# Antibody substitutions against the molybdopterin synthase sulfur carrier subunit

Our target was the molybdopterin synthase sulfur carrier subunit from Pseudomonadota: MIKLLFFARLREALQTGSETLDFSPELDSVAAIIELLQARGGIWGELFADDQTVLVAVNQEMCDLETSVKEGDEVAFFPPVTGG

We began with this antibody Fv, its heavy chain (HC) and light chain (LC) each numbered sequentially: VH: QVQLTESGPGLVAPSQSLSITCTVSGFSLTSFQVHWVRQPPGKGLEWLVVIGTSGTPTYNSALKSRLSISKDNSKSQVFLKMNSLQTDDTAMYYCARLVATGYWGQGTTLTVSS VL: DIELTQSPATLSVTPGDSVSLSCRASQSVSTYFHWYQQKSHESPRLLIKYASTSASGIPSRFSGSGSGTDFTLSINSVETEDFGMYFCQQAFNGEVTFGGGTKLEIK

Co-folded model of the target and the binder:
Amino acid sequence: MIKLLFFARLREALQTGSETLDFSPELDSVAAIIELLQARGGIWGELFADDQTVLVAVNQEMCDLETSVKEGDEVAFFPPVTGG
Amino acid sequence: QVQLTESGPGLVAPSQSLSITCTVSGFSLTSFQVHWVRQPPGKGLEWLVVIGTSGTPTYNSALKSRLSISKDNSKSQVFLKMNSLQTDDTAMYYCARLVATGYWGQGTTLTVSS
Amino acid sequence: DIELTQSPATLSVTPGDSVSLSCRASQSVSTYFHWYQQKSHESPRLLIKYASTSASGIPSRFSGSGSGTDFTLSINSVETEDFGMYFCQQAFNGEVTFGGGTKLEIK
């Protein structure tokens, strides 16, 4: 099982702050999880589109799209903050 | 855009080995897994192997003793080897990115014959 | 490992008919389940991903349903371009499996 967390405007737009996924070994990177979320279409496709910036943490450590994911991980998504 | 392209020998004698290469573009091999799938003439699809983003493979358990897979992330290439070929290994061999988007190469034909 | 059983093996129909294709998994695959179309001499084409989501560019007459072990592909009002092979696929447990296929052919 993987736990997904959505913060700030992502949480508001998705109308949820968390979700649990059944884990599959095909979801072995953050990029693969984002592609699964994109595949849902609608608001998910808009928020996680390739041209959108989304920050990610795995087990409370900020990371990139190539970061590995395994059974039991927690993957959190944040909108970017504006500088200044 | 995502592309996968297979390159192989075409014709191989029985008992020899198959070596085929999948060259990918439009994505990183460290972000998405690549699979090999074959299809004998007039038959269904048979999954062979996947190589994970970290390089860890998972093989079809029925074929595991004859298969090996590796990749070169910097060259965007995935390499499949199959040993001890027999005539019933004659098939179209595809590489594919199966998760969510279903990108497939055009396939490369392998004929195993004397 | 997880076996996928497709039924029927062949489905003969007239253009305009509506049809359903079945695929049953030997154990739950959650929604890690996809449908492909394959026409003669072509690579498989993804139709439905994650049990029920249409892939890009797929006509709305194709729809998928189900979760766990029982999955259905529905084609509302078959067109002549839809004849060919249909395969189900699961990717839940690390080894990918395909169903044996259903041939959709003209009656």
């Amino acid at each position: 099982m993987i736990k997904l967390l959505f913060f700030a405007r992502l949480r508001e737009a998705l109308q949820t702050g968390s979700e649990t996924l059944d884990f599959s070994p095909e979801l072995d990177s953050v990029a693969a999880i984002i592609e699964l979320l994109q595949a849902r279409g609608g608001i998910w496709g808009e928020l996680f589109a390739d041209d959108q910036t989304v920050l990610v943490a795995v087990n409370q450590e900020m990371c990139d799209l190539e970061t590995s994911v395994k059974e039991g991980d927690e993957v959190a998504f944040f909108p970017p903050v504006t500088g200044g | 855009q995502v592309q996968l392209t297979e390159s192989g020998p075409g014709l191989v004698a029985p008992s020899q080995s198959l070596s085929i290469t999948c060259t990918v573009s439009g994505f990183s091999l460290t972000s998405f897994q690549v699979h090999w799938v074959r299809q004998p003439p007039g038959k269904g699809l048979e999954w062979l192997v996947v190589i994970g983003t970290s390089g860890t493979p998972t093989y079809n358990s029925a074929l595991k003793s004859r298969l090996s897979i590796s990749k070169d992330n910097s060259k965007s290439q995935v390499f499949l080897k199959m040993n001890s070929l027999q005539t019933d290994d004659t098939a179209m061999y595809y590489c594919a990115r199966l998760v969510a988007t279903g990108y497939w190469g055009q396939g490369t034909t392998l004929t195993v014959s004397s | 490992d997880i076996e996928l059983t497709q039924s029927p093996a062949t489905l003969s129909v007239t253009p305009g008919d509506s049809v359903s294709l079945s695929c049953r998994a030997s154990q739950s695959v959650s929604t890690y389940f996809h449908w492909y179309q394959q026409k003669s001499h072509e690579s498989p084409r993804l139709l439905i991903k994650y049990a029920s989501t249409s892939a890009s560019g797929i006509p709305s007459r194709f729809s998928g349903s189900g979760s766990g072990t029982d999955f259905t592909l529905s084609i509302n009002s078959v067109e002549t371009e839809d004849f060919g092979m249909y395969f189900c696929q699961q990717a839940f447990n690390g080894e990918v499996t395909f169903g044996g296929g259903t041939k959709l052919e003209i009656k």

Nobody measured binding here; every structure and outcome came from a predictive model.

## Trial 1: LC Tyr50

First came methionine in place of LC Tyr50, whose ring rested against target Leu36 and Ala39. The variant ranked higher and became the baseline, our running best.

Methionine touched only target Leu36, but LC Thr53 gained a hydrogen bond to the target's Ala39 backbone, HC Phe32 reached target Ala32, and HC Ala100 reached target Leu36. Perhaps the slimmer, flexible side chain let this helix settle closer.

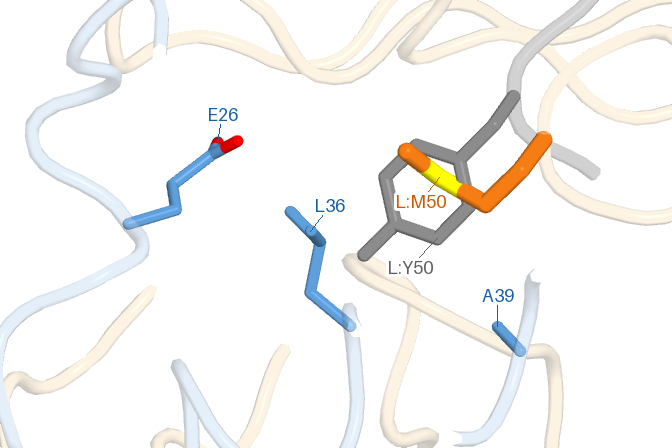
Methionine (orange) in place of LC Tyr50 (gray), with target Glu26, Leu36 and Ala39 (blue). In every panel, a dashed line is a polar contact in that particular model; the text goes by what most predictions agree on, which may be fewer bonds.

## Trial 2: HC Thr53, LC Thr53 and LC Phe92

Next came glycine in place of HC Thr53, serine in place of LC Thr53 and leucine in place of LC Phe92. The originals hydrogen-bonded to target Asp28, Ala39 and Ser24, respectively, and the phenylalanine also touched target Asp22.

The combination ranked far below the baseline. No reliable pose emerged, and no single substitution could be blamed.

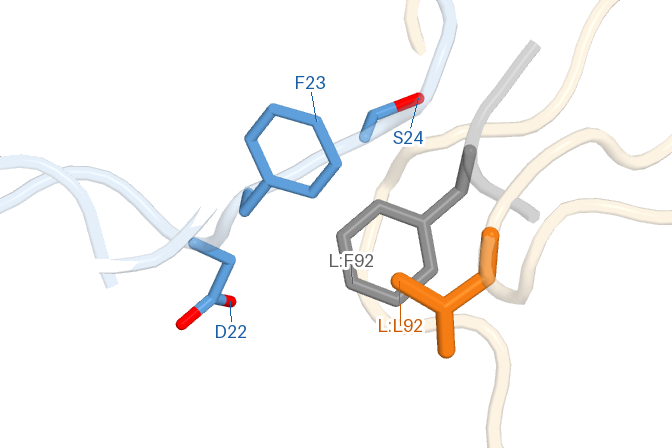
Leucine in place of LC Phe92, with target Asp22, Phe23 and Ser24.

## Trial 3: HC Phe32

What about tyrosine in place of HC Phe32, which lay against target Ala31, Ala32 and Glu35? That one added hydroxyl was predicted to diminish binding sharply.

The ring lost target Ala32 while keeping its other partners. This snug patch may have had little room for a polar tip.

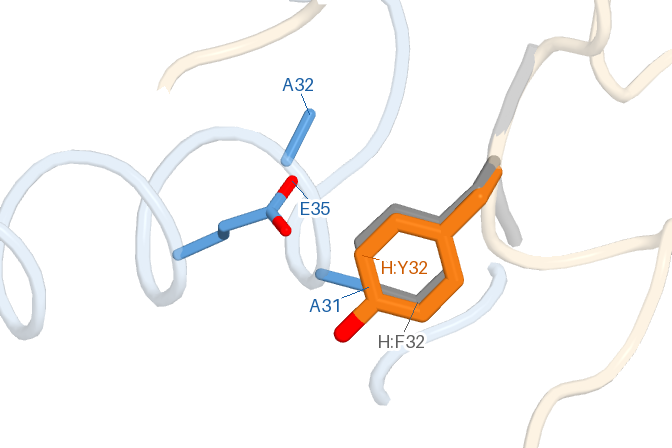
Tyrosine in place of HC Phe32, with target Ala31, Ala32 and Glu35.

## Trial 4: HC Ser28, LC Asn93 and LC Glu95

Here we had histidine in place of HC Ser28, arginine in place of LC Asn93 and leucine in place of LC Glu95. The serine only grazed target Glu66, and the other two brushed the target's Ser24–Glu26 stretch.

The set was computed to be unfavorable. None of the newcomers made firm contact, LC Ser30 let go of target Asp22, and LC Phe92 lost its backbone hydrogen bond to target Ser24. The LC loops may have shifted.

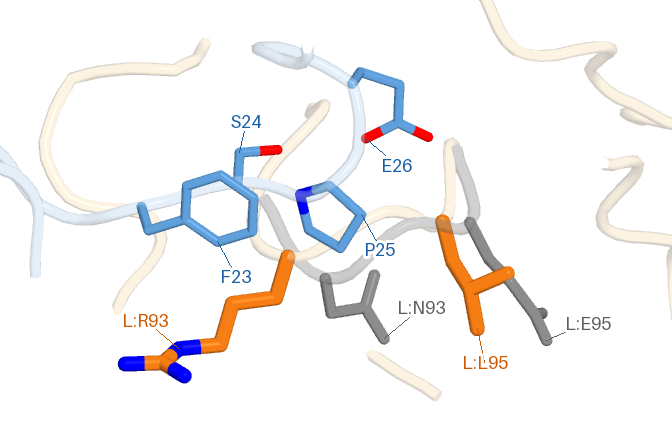
Arginine in place of LC Asn93 and leucine in place of LC Glu95, with target Phe23 through Glu26.

## Trial 5: LC Gly94

This trial put methionine in place of LC Gly94, which skimmed target Pro25 and Glu26. It ranked lower.

Methionine actually gained packing against target Pro25, so the contacts did not explain the result. Possibly the loop needed glycine's backbone freedom.

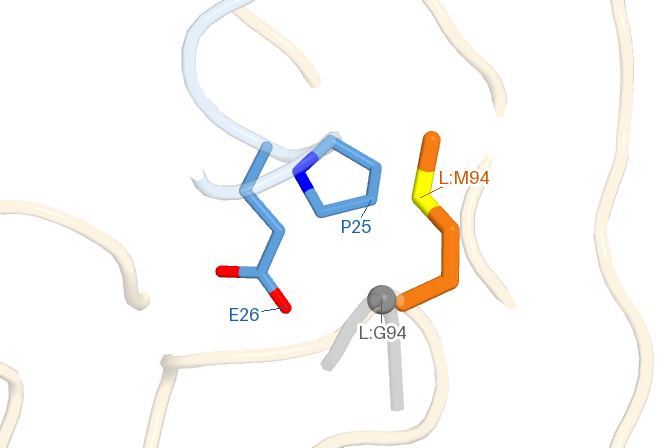
Methionine in place of LC Gly94, with target Pro25 and Glu26.

## Trial 6: HC Arg97, LC Ser30 and LC Tyr32

Then came threonine in place of HC Arg97, asparagine in place of LC Ser30 and leucine in place of LC Tyr32. The arginine formed a salt bridge with target Glu35. The other two hydrogen-bonded to target Asp22, with the tyrosine also covering target Ser24, Leu27 and Leu36.

This was computed to be highly unfavorable, and the antibody could not be placed with confidence. Changing several anchors at once was plausibly too much.

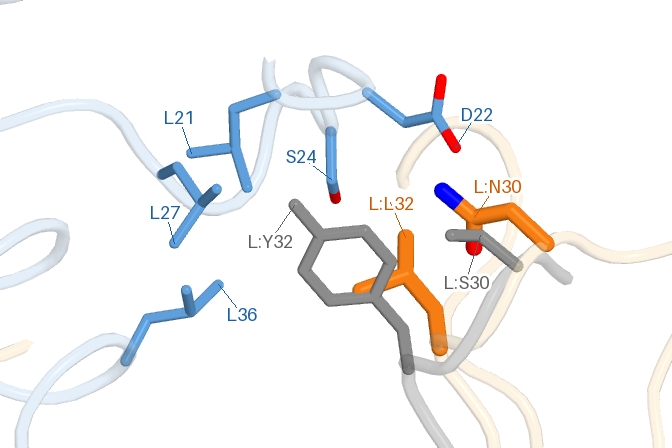
Leucine in place of LC Tyr32 and asparagine in place of LC Ser30, laid onto the baseline pose, with target Asp22, Ser24, Leu27 and Leu36.

## Trial 7: LC Phe92

Histidine went in place of LC Phe92, which leaned on target Asp22 and made a backbone hydrogen bond to target Ser24. The substitution was predicted to diminish binding.

Histidine merely brushed target Glu26. Although LC Met50 reached target Ala39, LC Ser30 lost target Asp22, and LC Ala91 lost its bond to target Ser24. The larger, nonpolar ring had probably steadied its neighbors.

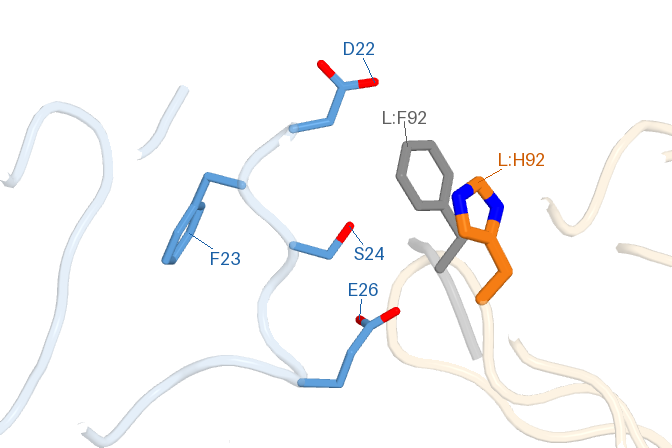
Histidine in place of LC Phe92, with target Asp22, Phe23, Ser24 and Glu26.

## Trial 8: HC Arg97

How about histidine in place of HC Arg97, the salt-bridge partner of target Glu35? It ranked lower.

Histidine touched that glutamate and hydrogen-bonded to it, but the salt bridge was gone. A shorter, mostly neutral side chain was presumably a poorer match for the carboxylate.

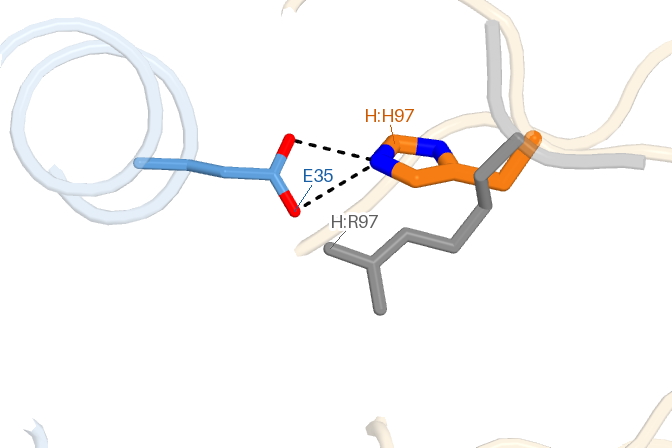
Histidine in place of HC Arg97, with target Glu35.

## Trial 9: LC Ser30

Next was glutamate in place of LC Ser30, which hydrogen-bonded to target Asp22. Predicted binding diminished steeply.

There was no trustworthy pose to inspect, but repulsion between two neighboring carboxylates was a likely cause.

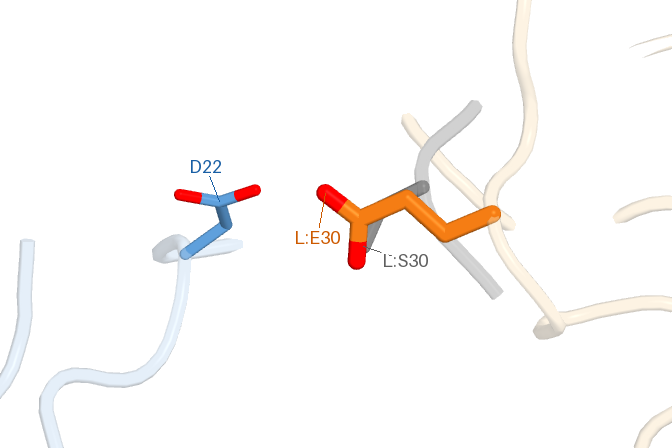
Glutamate in place of LC Ser30, with target Asp22.

## Trial 10: HC Thr101

Valine in place of HC Thr101 swapped a hydroxyl for a methyl on a residue just grazing target Glu35. The ranking was essentially unchanged, and the baseline kept threonine.

Valine nestled against that glutamate, while LC Thr53 lost its bond to the target's Ala39 backbone. Gain and loss may have canceled.

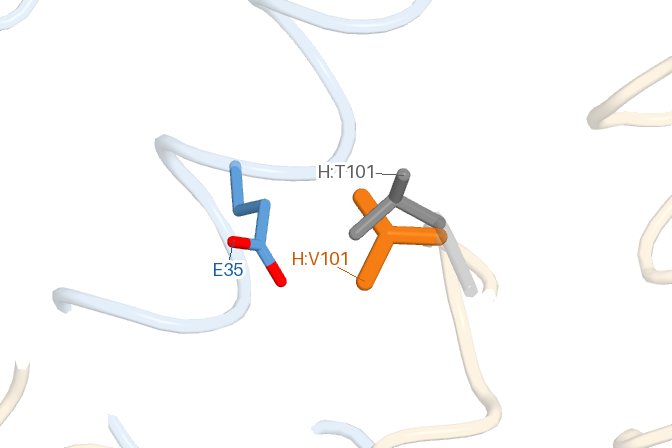
Valine in place of HC Thr101, with target Glu35.

## Trial 11: HC Thr30, HC Tyr103 and LC Phe92

This trial combined isoleucine in place of HC Thr30, glutamate in place of HC Tyr103 and leucine in place of LC Phe92. On the target, the threonine hydrogen-bonded to Glu66, the tyrosine skimmed Glu35, and the phenylalanine held Asp22 and Ser24.

The variant ranked far lower. Isoleucine touched target Glu66 without a hydrogen bond, glutamate found no steady partner, and leucine made only glancing contacts. LC Ser30 also lost target Asp22. Any of these losses could have contributed.

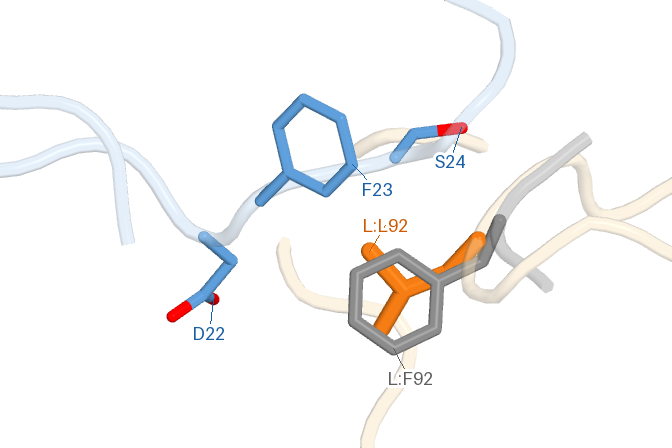
Leucine in place of LC Phe92, with target Asp22, Phe23 and Ser24.

## Trial 12: HC Ala100, LC Ser30 and LC Glu95

We then saw threonine in place of HC Ala100, leucine in place of LC Ser30 and aspartate in place of LC Glu95. On the target, the alanine touched Glu35 and Leu36, the serine bonded to Asp22, and the glutamate grazed Glu26.

Together they were computed to be strongly unfavorable. Threonine added a hydrogen bond to target Glu35, but leucine scarcely reached target Asp22. LC Tyr32 lost its bond to that aspartate, LC Phe92 its packing there, and LC Ala91 its bond to target Ser24. Those losses apparently outweighed any gains.

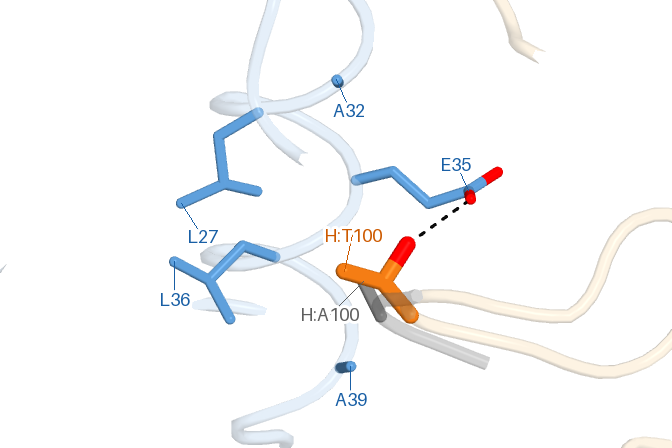
Threonine in place of HC Ala100, with target Leu27, Ala32, Glu35, Leu36 and Ala39.

## Trial 13: LC Phe92

What about valine in place of LC Phe92, the partner of target Asp22 and Ser24? It ranked far below the baseline.

Valine made a backbone hydrogen bond to target Glu26 instead, and LC Ser30 lost its bond to target Asp22. Even HC Phe32 and HC Ala100 lost target Ala32 and Leu36, respectively, suggesting that the small, branched residue let the whole interface shift.

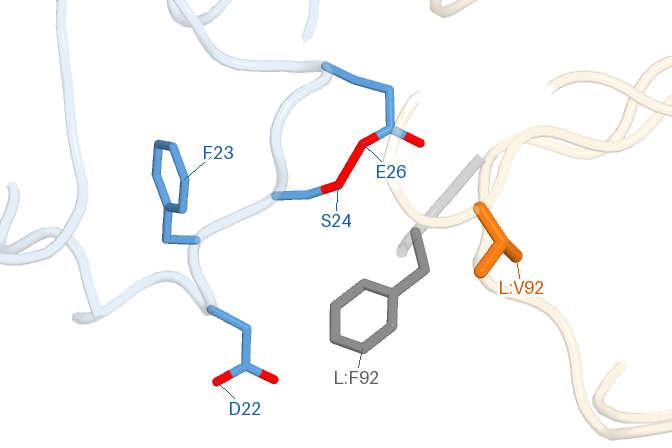
Valine in place of LC Phe92, with target Asp22, Phe23, Ser24 and Glu26.

## Trial 14: HC Thr30, HC Gln33 and HC Thr101

Here we had glutamine in place of HC Thr30, phenylalanine in place of HC Gln33 and arginine in place of HC Thr101. The first original hydrogen-bonded to target Glu66, the second to target Asp28 and the Pro25 backbone, and the third brushed target Glu35.

The trio was predicted to diminish binding greatly and gave no dependable pose. Phenylalanine's ring could not supply glutamine's hydrogen bonds, making it a suspect, though it was not tested alone.

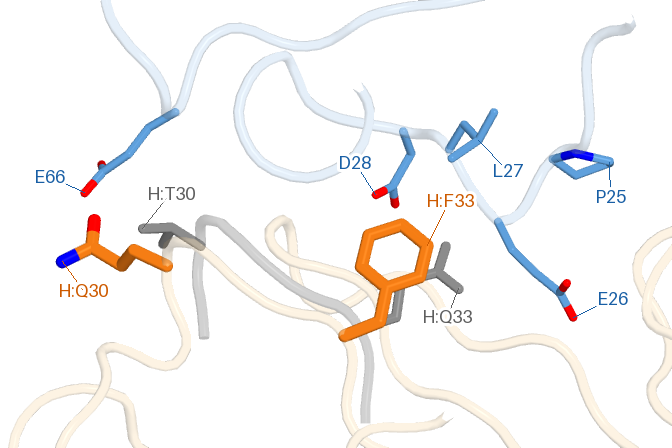
Phenylalanine in place of HC Gln33 and glutamine in place of HC Thr30, laid onto the baseline pose, with target Pro25 through Asp28 and Glu66.

## Trial 15: LC Ala91, LC Asn93 and LC Val96

Next came threonine in place of LC Ala91, serine in place of LC Asn93 and glutamate in place of LC Val96. The alanine made a backbone hydrogen bond to target Ser24, while the others skimmed the target's Ser24–Glu26 stretch.

The set was predicted to boost binding and became the baseline. Threonine kept the backbone bond and added a hydrogen bond to target Glu26, which LC Tyr32 now touched too, and HC Thr101 bonded to target Glu35. In exchange, LC Tyr32 lost target Leu36, LC Phe92 lost target Asp22, and LC Thr53 lost its bond to target Ala39.

Serine only grazed target Pro25, and LC Glu96 sat near the like charge of target Glu26. The new hydrogen bonds may have outweighed the costs, but no substitution could be credited alone.

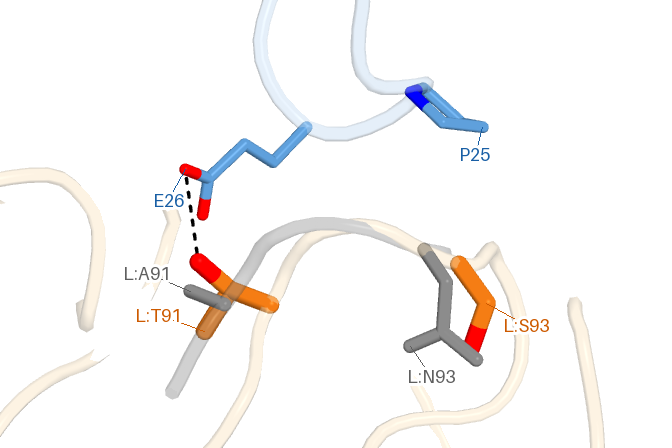
Threonine in place of LC Ala91 and serine in place of LC Asn93, with target Pro25 and Glu26.

## What the target wanted

The best design carried LC Met50, Thr91, Ser93 and Glu96, and ranked far higher than the start, with a confidently predicted interface: VH: QVQLTESGPGLVAPSQSLSITCTVSGFSLTSFQVHWVRQPPGKGLEWLVVIGTSGTPTYNSALKSRLSISKDNSKSQVFLKMNSLQTDDTAMYYCARLVATGYWGQGTTLTVSS VL: DIELTQSPATLSVTPGDSVSLSCRASQSVSTYFHWYQQKSHESPRLLIKMASTSASGIPSRFSGSGSGTDFTLSINSVETEDFGMYFCQQTFSGEETFGGGTKLEIK

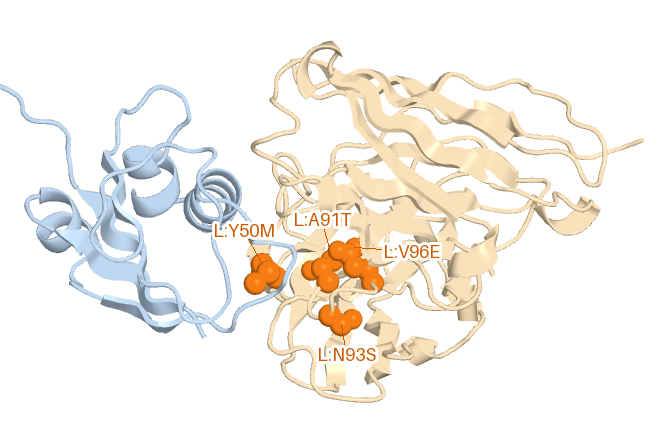
The final complex, with the target pale blue, the binder pale orange and the side chains that differ from the start as orange spheres.

So what did the predictions favor? Mostly, polar partners for an acidic surface: a positive HC Arg97 for target Glu35, and a small hydroxyl at LC Ser30 for target Asp22. The best design also used HC Gln33 and HC Thr53 for target Asp28, HC Thr30 for target Glu66, LC Thr91 for target Glu26, and LC Tyr32 along the target's Asp22–Leu27 loop, though those positions were varied only in combinations.

For packing, the predictions favored flexible methionine over tyrosine at LC 50, beside target Leu36, and phenylalanine at both HC 32 and LC 92. They argued against an acid at LC 30, a hydroxyl on the HC 32 ring, smaller residues at LC 92, methionine at LC 94, and giving up the salt bridge at HC 97.